The target is the 4Fe-4S-binding domain of the Fe-S cluster biogenesis protein NfuA from Sporomusaceae.

Target sequence: MSENALEDKLKQVMDEKVRPLLAAHQGDIQVVDVKAGIVTVRLTGACATCPGSRSTVADIVETQIKEALPEIKKVVLVEQSVSSELIAEALRLLRHER

Starting nanobody, numbered sequentially along the chain: DVQLVESGGGLVQAGGSLRVSCAASGRLFSFYDMGWFRQAPGKEREFVAAIASFRDTTYYADSVKGRFTISRDSAKNTVYLQMNSLKPEDTAVYYCAAAPGGPGRPLSDEGEWEYWGQGTQVTVSS

The predicted pose of the binder on its target:
Amino acid sequence: MSENALEDKLKQVMDEKVRPLLAAHQGDIQVVDVKAGIVTVRLTGACATCPGSRSTVADIVETQIKEALPEIKKVVLVEQSVSSELIAEALRLLRHER
Amino acid sequence: DVQLVESGGGLVQAGGSLRVSCAASGRLFSFYDMGWFRQAPGKEREFVAAIASFRDTTYYADSVKGRFTISRDSAKNTVYLQMNSLKPEDTAVYYCAAAPGGPGRPLSDEGEWEYWGQGTQVTVSS
């Protein structure tokens, strides 16, 4: 399957199966990259902020994608970006108030 | 990184039609929200139209509804703005914008867009 055809079919799977499933739980998903049979994704909304459910959601997403697209070897979840500088500043402010 | 290059601008008489194009460089074009904004001299840049990555849903500013049509061709990595029934007040520099697709973003807000083209001039004479 050509790279463009895979991308088109992946978009169809995301729109028809994956995104509606996540929307039922007030979440969504963003495709970050597709390369060498690996789909990299970022969870958004409620799914992005609950660490316990993120791995379960990632497994379900991978199952749906692989079922429709046997060419996909793995789905990799990337973290929502929060800069280390912002985390460090927040901790300083909290410690100072205590 | 994504680079956007607009083309197809020009001079057209009121009531006429013109199609502007935005060629995107980069991968995963189908997973980006794409939009058009415009800026007339001395005015702030304003939203014109957008096509979302989710199901290619389209959105239009009230001032262009029924006259403008946004579309994309993923094989060519290109988004189009077909402008019909043009008016002198449509005169502006038209900018293409892109951002990774996501849930419920306010697409009319220019702050939501990550990549911008350099613009193409559209001039509508009366």

All structures and binding outcomes here are computed predictions, not measurements.

## Variant 1: S30R

The S30R variant is predicted to be a better binder than the starting design. In the binder's CDR1, Ser30 touches only target Lys11. Arg30 keeps that contact and also reaches target Glu7 and Asp8, forming salt bridges with them. A long, positive side chain appears to suit this acidic stretch of helix. The variant becomes the reference, the best design so far, on which the next mutation is made.

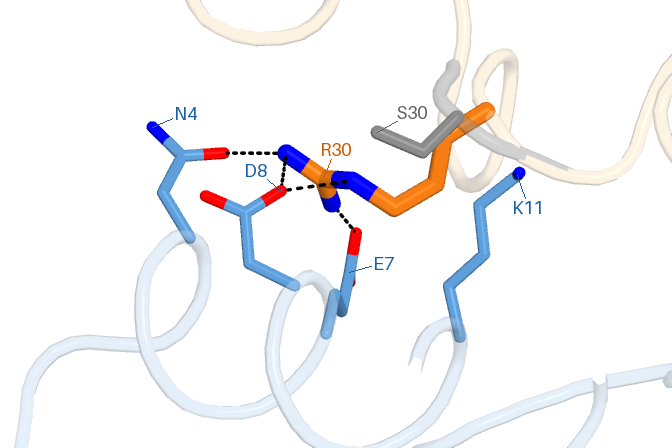
S30R beside target Glu7, Asp8 and Lys11, with the old side chain in gray, the new one in orange and target residues in blue. Only one of the repeated predictions is pictured each time, with dashes for its possible hydrogen bonds; the text follows the consensus of the predictions, so the two can differ.

## Variant 2: L28R

With L28R, modelled binding is probably looser than in the reference. Leu28 in CDR1 rests against target Glu7, Asp33 and Val34. Arg28 gives up Asp33 and Val34, hydrogen-bonds to target Asn4 and pairs with Glu7. The pose shifts, and salt bridges break between binder Arg27 and Asp33 and between binder Arg30 and Glu7. The added charge seems to come at its neighbours' expense, and Leu28 stays.

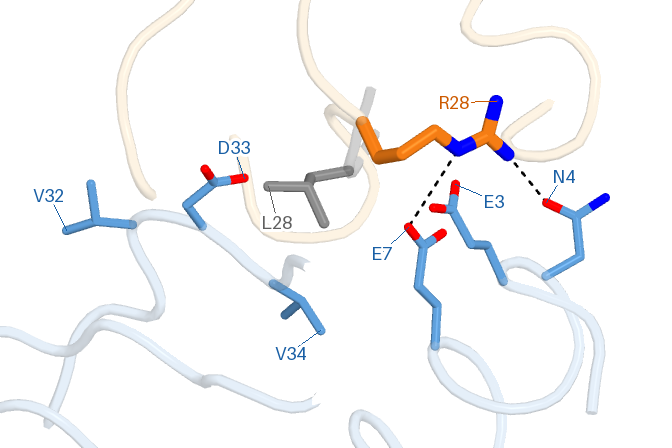
L28R with target Asn4, Glu7, Asp33 and Val34.

## Variant 3: F31V

Versus the reference, F31V is predicted to bind far worse. Phe31 in CDR1 lies against target Leu10, Lys11 and Val31, spanning a helix and a strand. The valine variant cannot be placed reliably on the target. Valine is nonpolar too, but probably too short to fill this site.

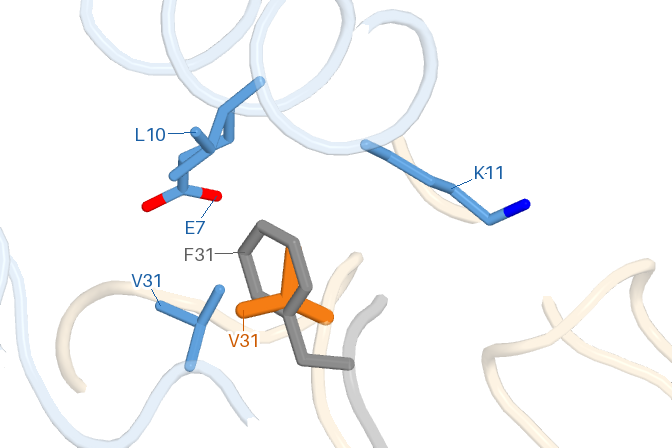
F31V with target Leu10, Lys11 and Val31.

## Variant 4: P103L

P103L likely makes the nanobody a tighter binder than the reference, by prediction. Pro103 in CDR3 contacts target Asp28 and Thr44. Leu103 lies against target Ala23 and Asp28 and makes a backbone hydrogen bond to the latter, while binder Arg30 gains a hydrogen bond to target Asn4. Unlike proline, leucine has a backbone NH to donate, which may explain the gain. The reference now carries S30R+P103L.

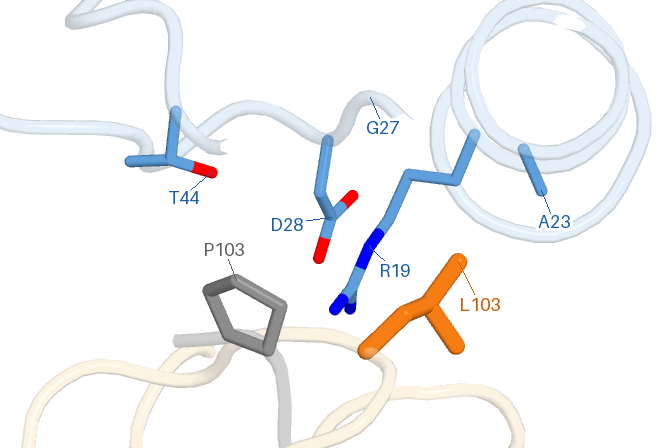
P103L with target Ala23, Asp28 and Thr44.

## Variant 5: R30Y

Following R30Y, the modelled complex is far less stable than the reference. Binder Arg30 engages target Asn4, Glu7, Asp8 and Lys11, whereas tyrosine leaves the binding arrangement uncertain. A neutral ring cannot replace the salt bridges, which suggests that charge matters more here than bulk.

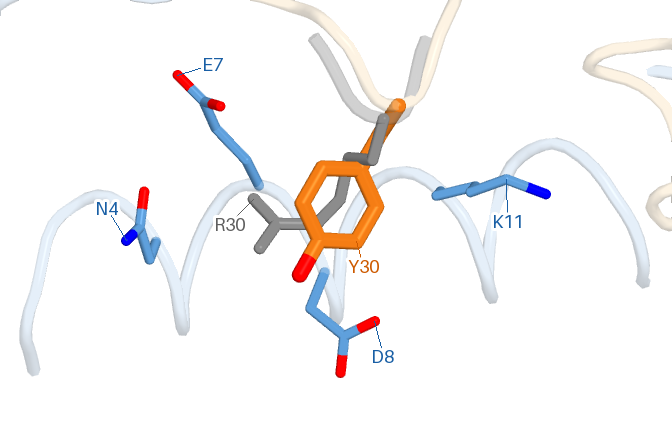
R30Y with target Asn4, Glu7, Asp8 and Lys11.

## Variant 6: S53Y

The S53Y variant is computed to be a far worse binder than the reference. Ser53 in CDR2 hydrogen-bonds to target Arg19 and, through its backbone, to target Lys11. Tyr53 keeps the backbone bond and leans on both residues, but loses the bond to Arg19. Although new contacts form elsewhere, binder Leu103 comes away from target Asp28. The ring may be too large to fit without disturbing the wider interface.

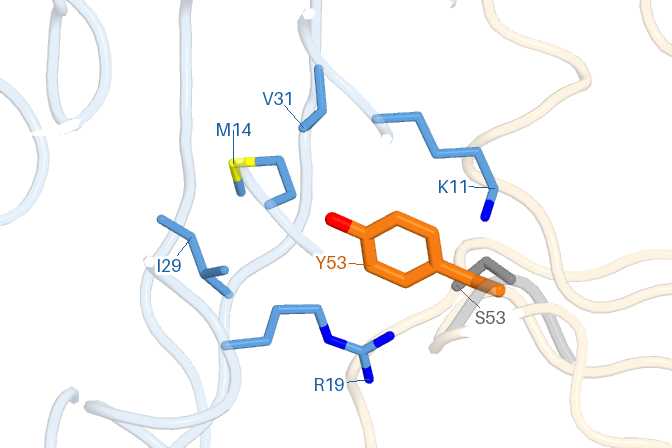
S53Y with target Lys11, Met14 and Arg19.

## Variant 7: F31E

For F31E, the prediction is probably much looser binding than the reference. Replacing the ring that sits on target Leu10, Lys11 and Val31 leaves no dependable model of the complex. Burying a carboxylate on this largely nonpolar patch is presumably costly, even with a lysine nearby.

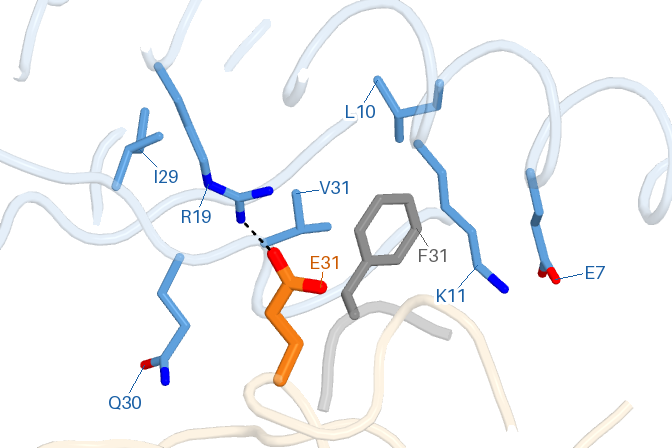
F31E with target Glu7, Leu10, Lys11 and Val31.

## Variant 8: D56Q

Compared with the reference, D56Q is expected to bind far worse. Asp56 in CDR2 forms a salt bridge with target Lys11, which neutral Gln56 only grazes. The binder shifts, and its Arg30, Ser53 and Phe54 lose their links to target Asn4, Arg19 and Pro20, respectively. The charge pair therefore seems to help position both CDR1 and CDR2.

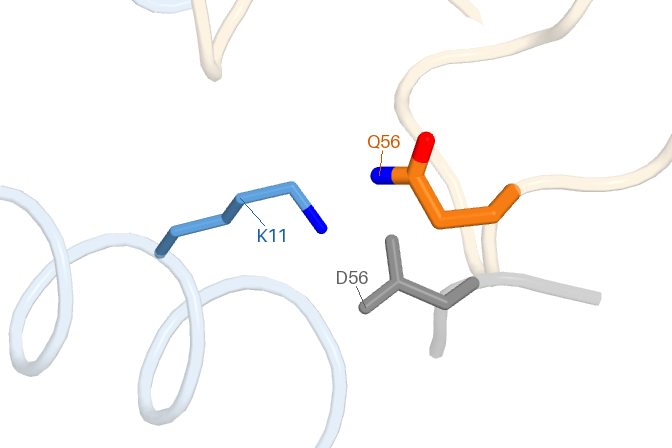
D56Q with target Lys11.

## Variant 9: E114D

E114D likely leaves predicted binding neither tighter nor looser than in the reference. Neither glutamate nor the shorter aspartate makes a lasting contact with the target from this CDR3 position, consistent with the lack of effect. The mutation is not carried forward.

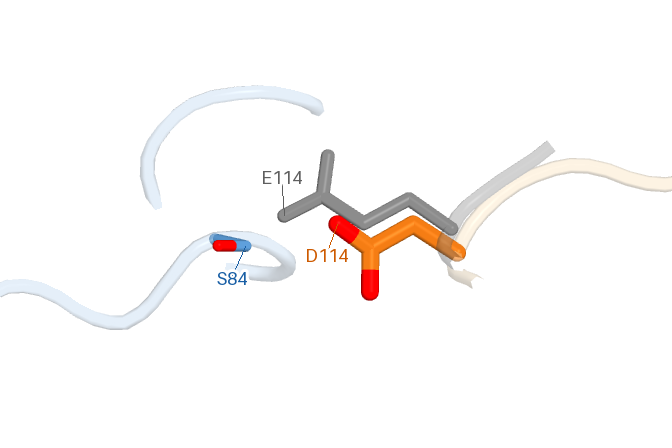
E114D with target Ser84.

## Variant 10: F31M

After F31M, the computed complex is less stable than the reference. Binder Met31 preserves the contacts with target Leu10, Lys11 and Val31 and adds Glu7. However, the pose moves, and while CDR3 gains contacts, binder Arg30 loses its hold on target Asn4 and Glu7. A flexible nonpolar chain seems only a partial substitute for the rigid ring.

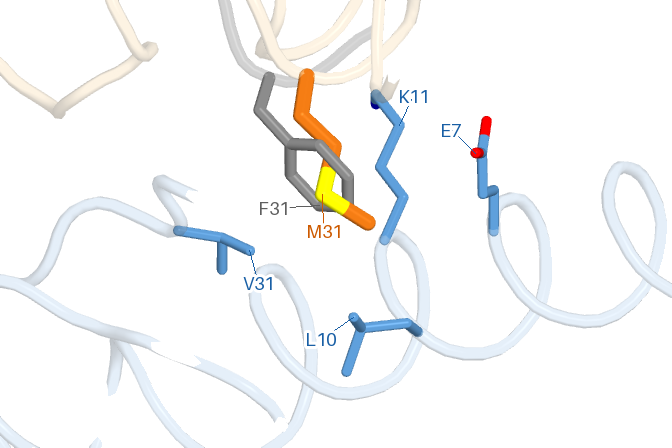
F31M with target Glu7, Leu10, Lys11 and Val31.

## Variant 11: F54M

The F54M variant is predicted to be a worse binder than the reference. Phe54 in CDR2 covers target Asp15, Arg19 and Pro20, but Met54 reaches only Arg19. Binder Ser53 also loses its bond to Arg19, and binder Leu103 parts from target Asp28. The broad aromatic face probably fits this helical surface better than a narrow chain.

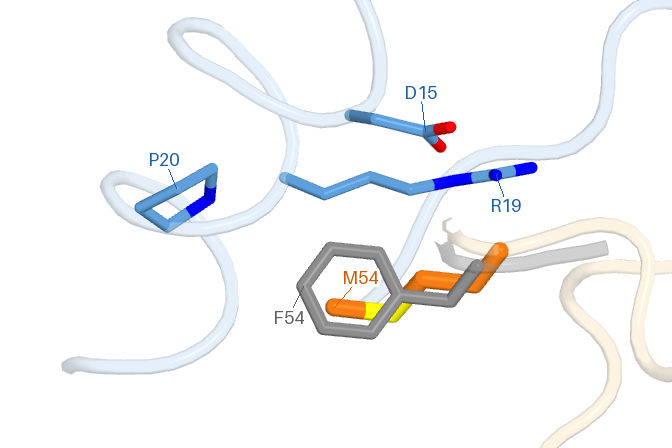
F54M with target Asp15, Arg19 and Pro20.

## Variant 12: S53N

With S53N, computed binding is probably looser than in the reference. Binder Asn53 retains serine's backbone hydrogen bond to target Lys11 and its hydrogen bond to target Arg19, so the contacts do not explain the loss.

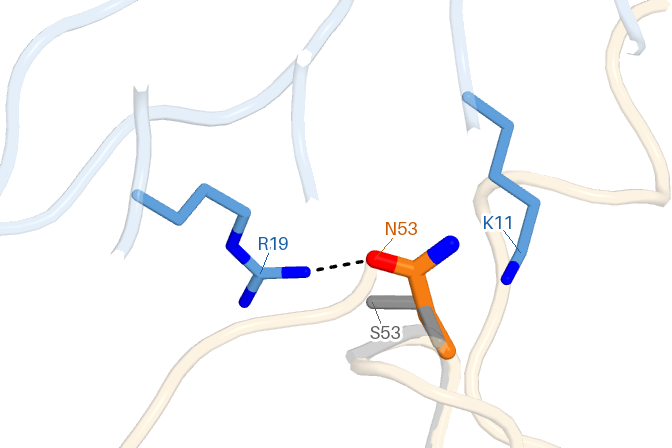
S53N with target Lys11 and Arg19.

## Variant 13: F31D

Versus the reference, F31D is modelled to bind far worse. Binder Phe31 nestles against target Leu10, Lys11 and Val31, while the aspartate variant has no well-defined placement. Being both short and charged, aspartate plausibly combines the drawbacks of valine and glutamate.

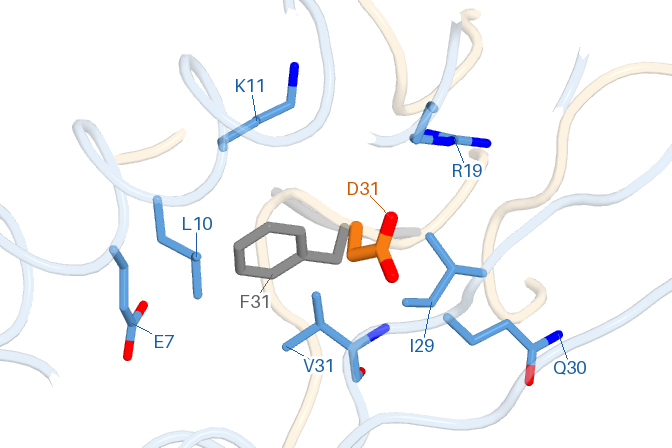
F31D laid onto the earlier design's pose, with target Leu10, Lys11 and Val31.

## Variant 14: G102D

G102D likely makes the nanobody a much tighter binder than the reference, according to the prediction. Gly102 in CDR3 only brushes target Arg19 and Asp28. Asp102 sits close to Asp28, where like charges would normally repel, so the contacts do not account for this large gain. The reference becomes S30R+G102D+P103L.

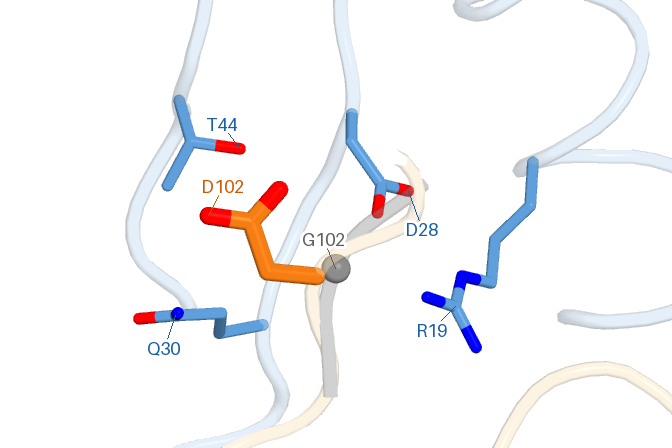
G102D with target Arg19, Asp28, Gln30 and Thr44.

## Variant 15: S53Y

Following S53Y on the updated reference, the predicted complex is far less stable. Binder Ser53 still bonds to target Lys11 and Arg19 in the reference, and this time tyrosine yields no trustworthy bound structure. Asp102 does not appear to make a bulky residue here any more tolerable.

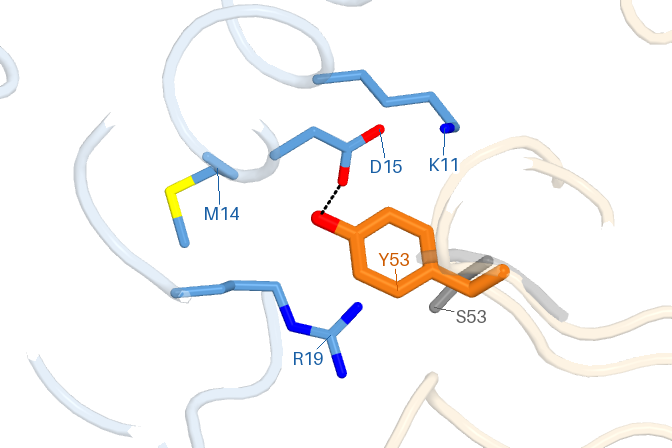
S53Y with target Lys11, Met14, Asp15 and Arg19.

## Variant 16: S53N

The S53N variant of the updated reference is again a worse predicted binder. As before, hydrogen bonds to target Lys11 and Arg19 persist and offer no explanation. Together with the tyrosine results, this suggests that binder position 53 prefers a small side chain.

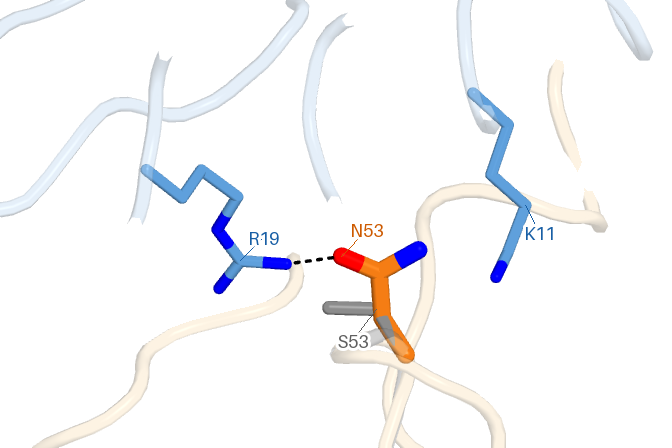
S53N with target Lys11 and Arg19.

## Variant 17: R55Y

R55Y is probably indistinguishable from the reference in predicted binding. Arg55 in CDR2 rests on target Asp15 and makes backbone-mediated hydrogen bonds with it. Tyr55 preserves these and also touches target Glu16. The interaction seems to depend more on the backbone than on charge, and Arg55 is retained.

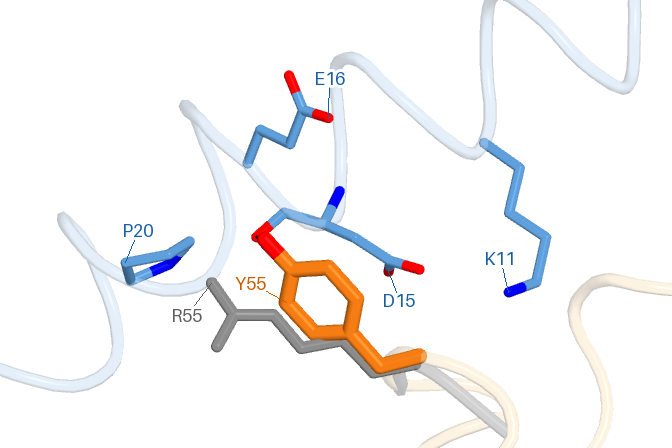
R55Y with target Asp15 and Glu16.

## Final design and target preferences

The best design is S30R+G102D+P103L. It is predicted to bind far better than the starting nanobody, and its interface is modelled with confidence.

Final sequence: DVQLVESGGGLVQAGGSLRVSCAASGRLFRFYDMGWFRQAPGKEREFVAAIASFRDTTYYADSVKGRFTISRDSAKNTVYLQMNSLKPEDTAVYYCAAAPGDLGRPLSDEGEWEYWGQGTQVTVSS

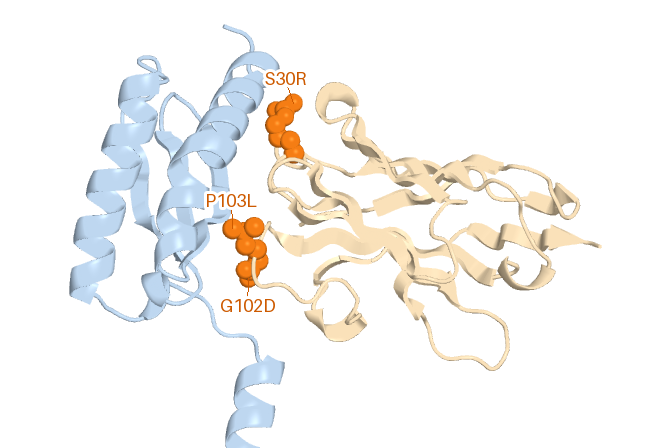
The whole final complex, with the target in pale blue, the binder in pale orange and the side chains changed by S30R+G102D+P103L as orange spheres.

In CDR1, the predictions favor a long, positive side chain at position 30, facing target Glu7 and Asp8, and phenylalanine at 31, against target Leu10, Lys11 and Val31. Leucine is preferred to arginine at 28. The neighbouring Arg27 pairs with target Glu3 and Asp33, although no variant tests it.

In CDR2, they favor a small serine at 53, an aromatic ring at 54 over target Asp15, Arg19 and Pro20, and a negative charge at 56 to meet target Lys11. In CDR3, they favor leucine at 103, whose backbone bonds to target Asp28, and aspartate at 102, for reasons that remain unclear. Binder positions 55 and 114 tolerate the substitutions tried.

The changes to avoid most, by these predictions, are short or acidic residues at 31, tyrosine at 30 or 53, and loss of the charge at 56. Even milder replacements, methionine at 31 or 54 and asparagine at 53, are expected to weaken binding.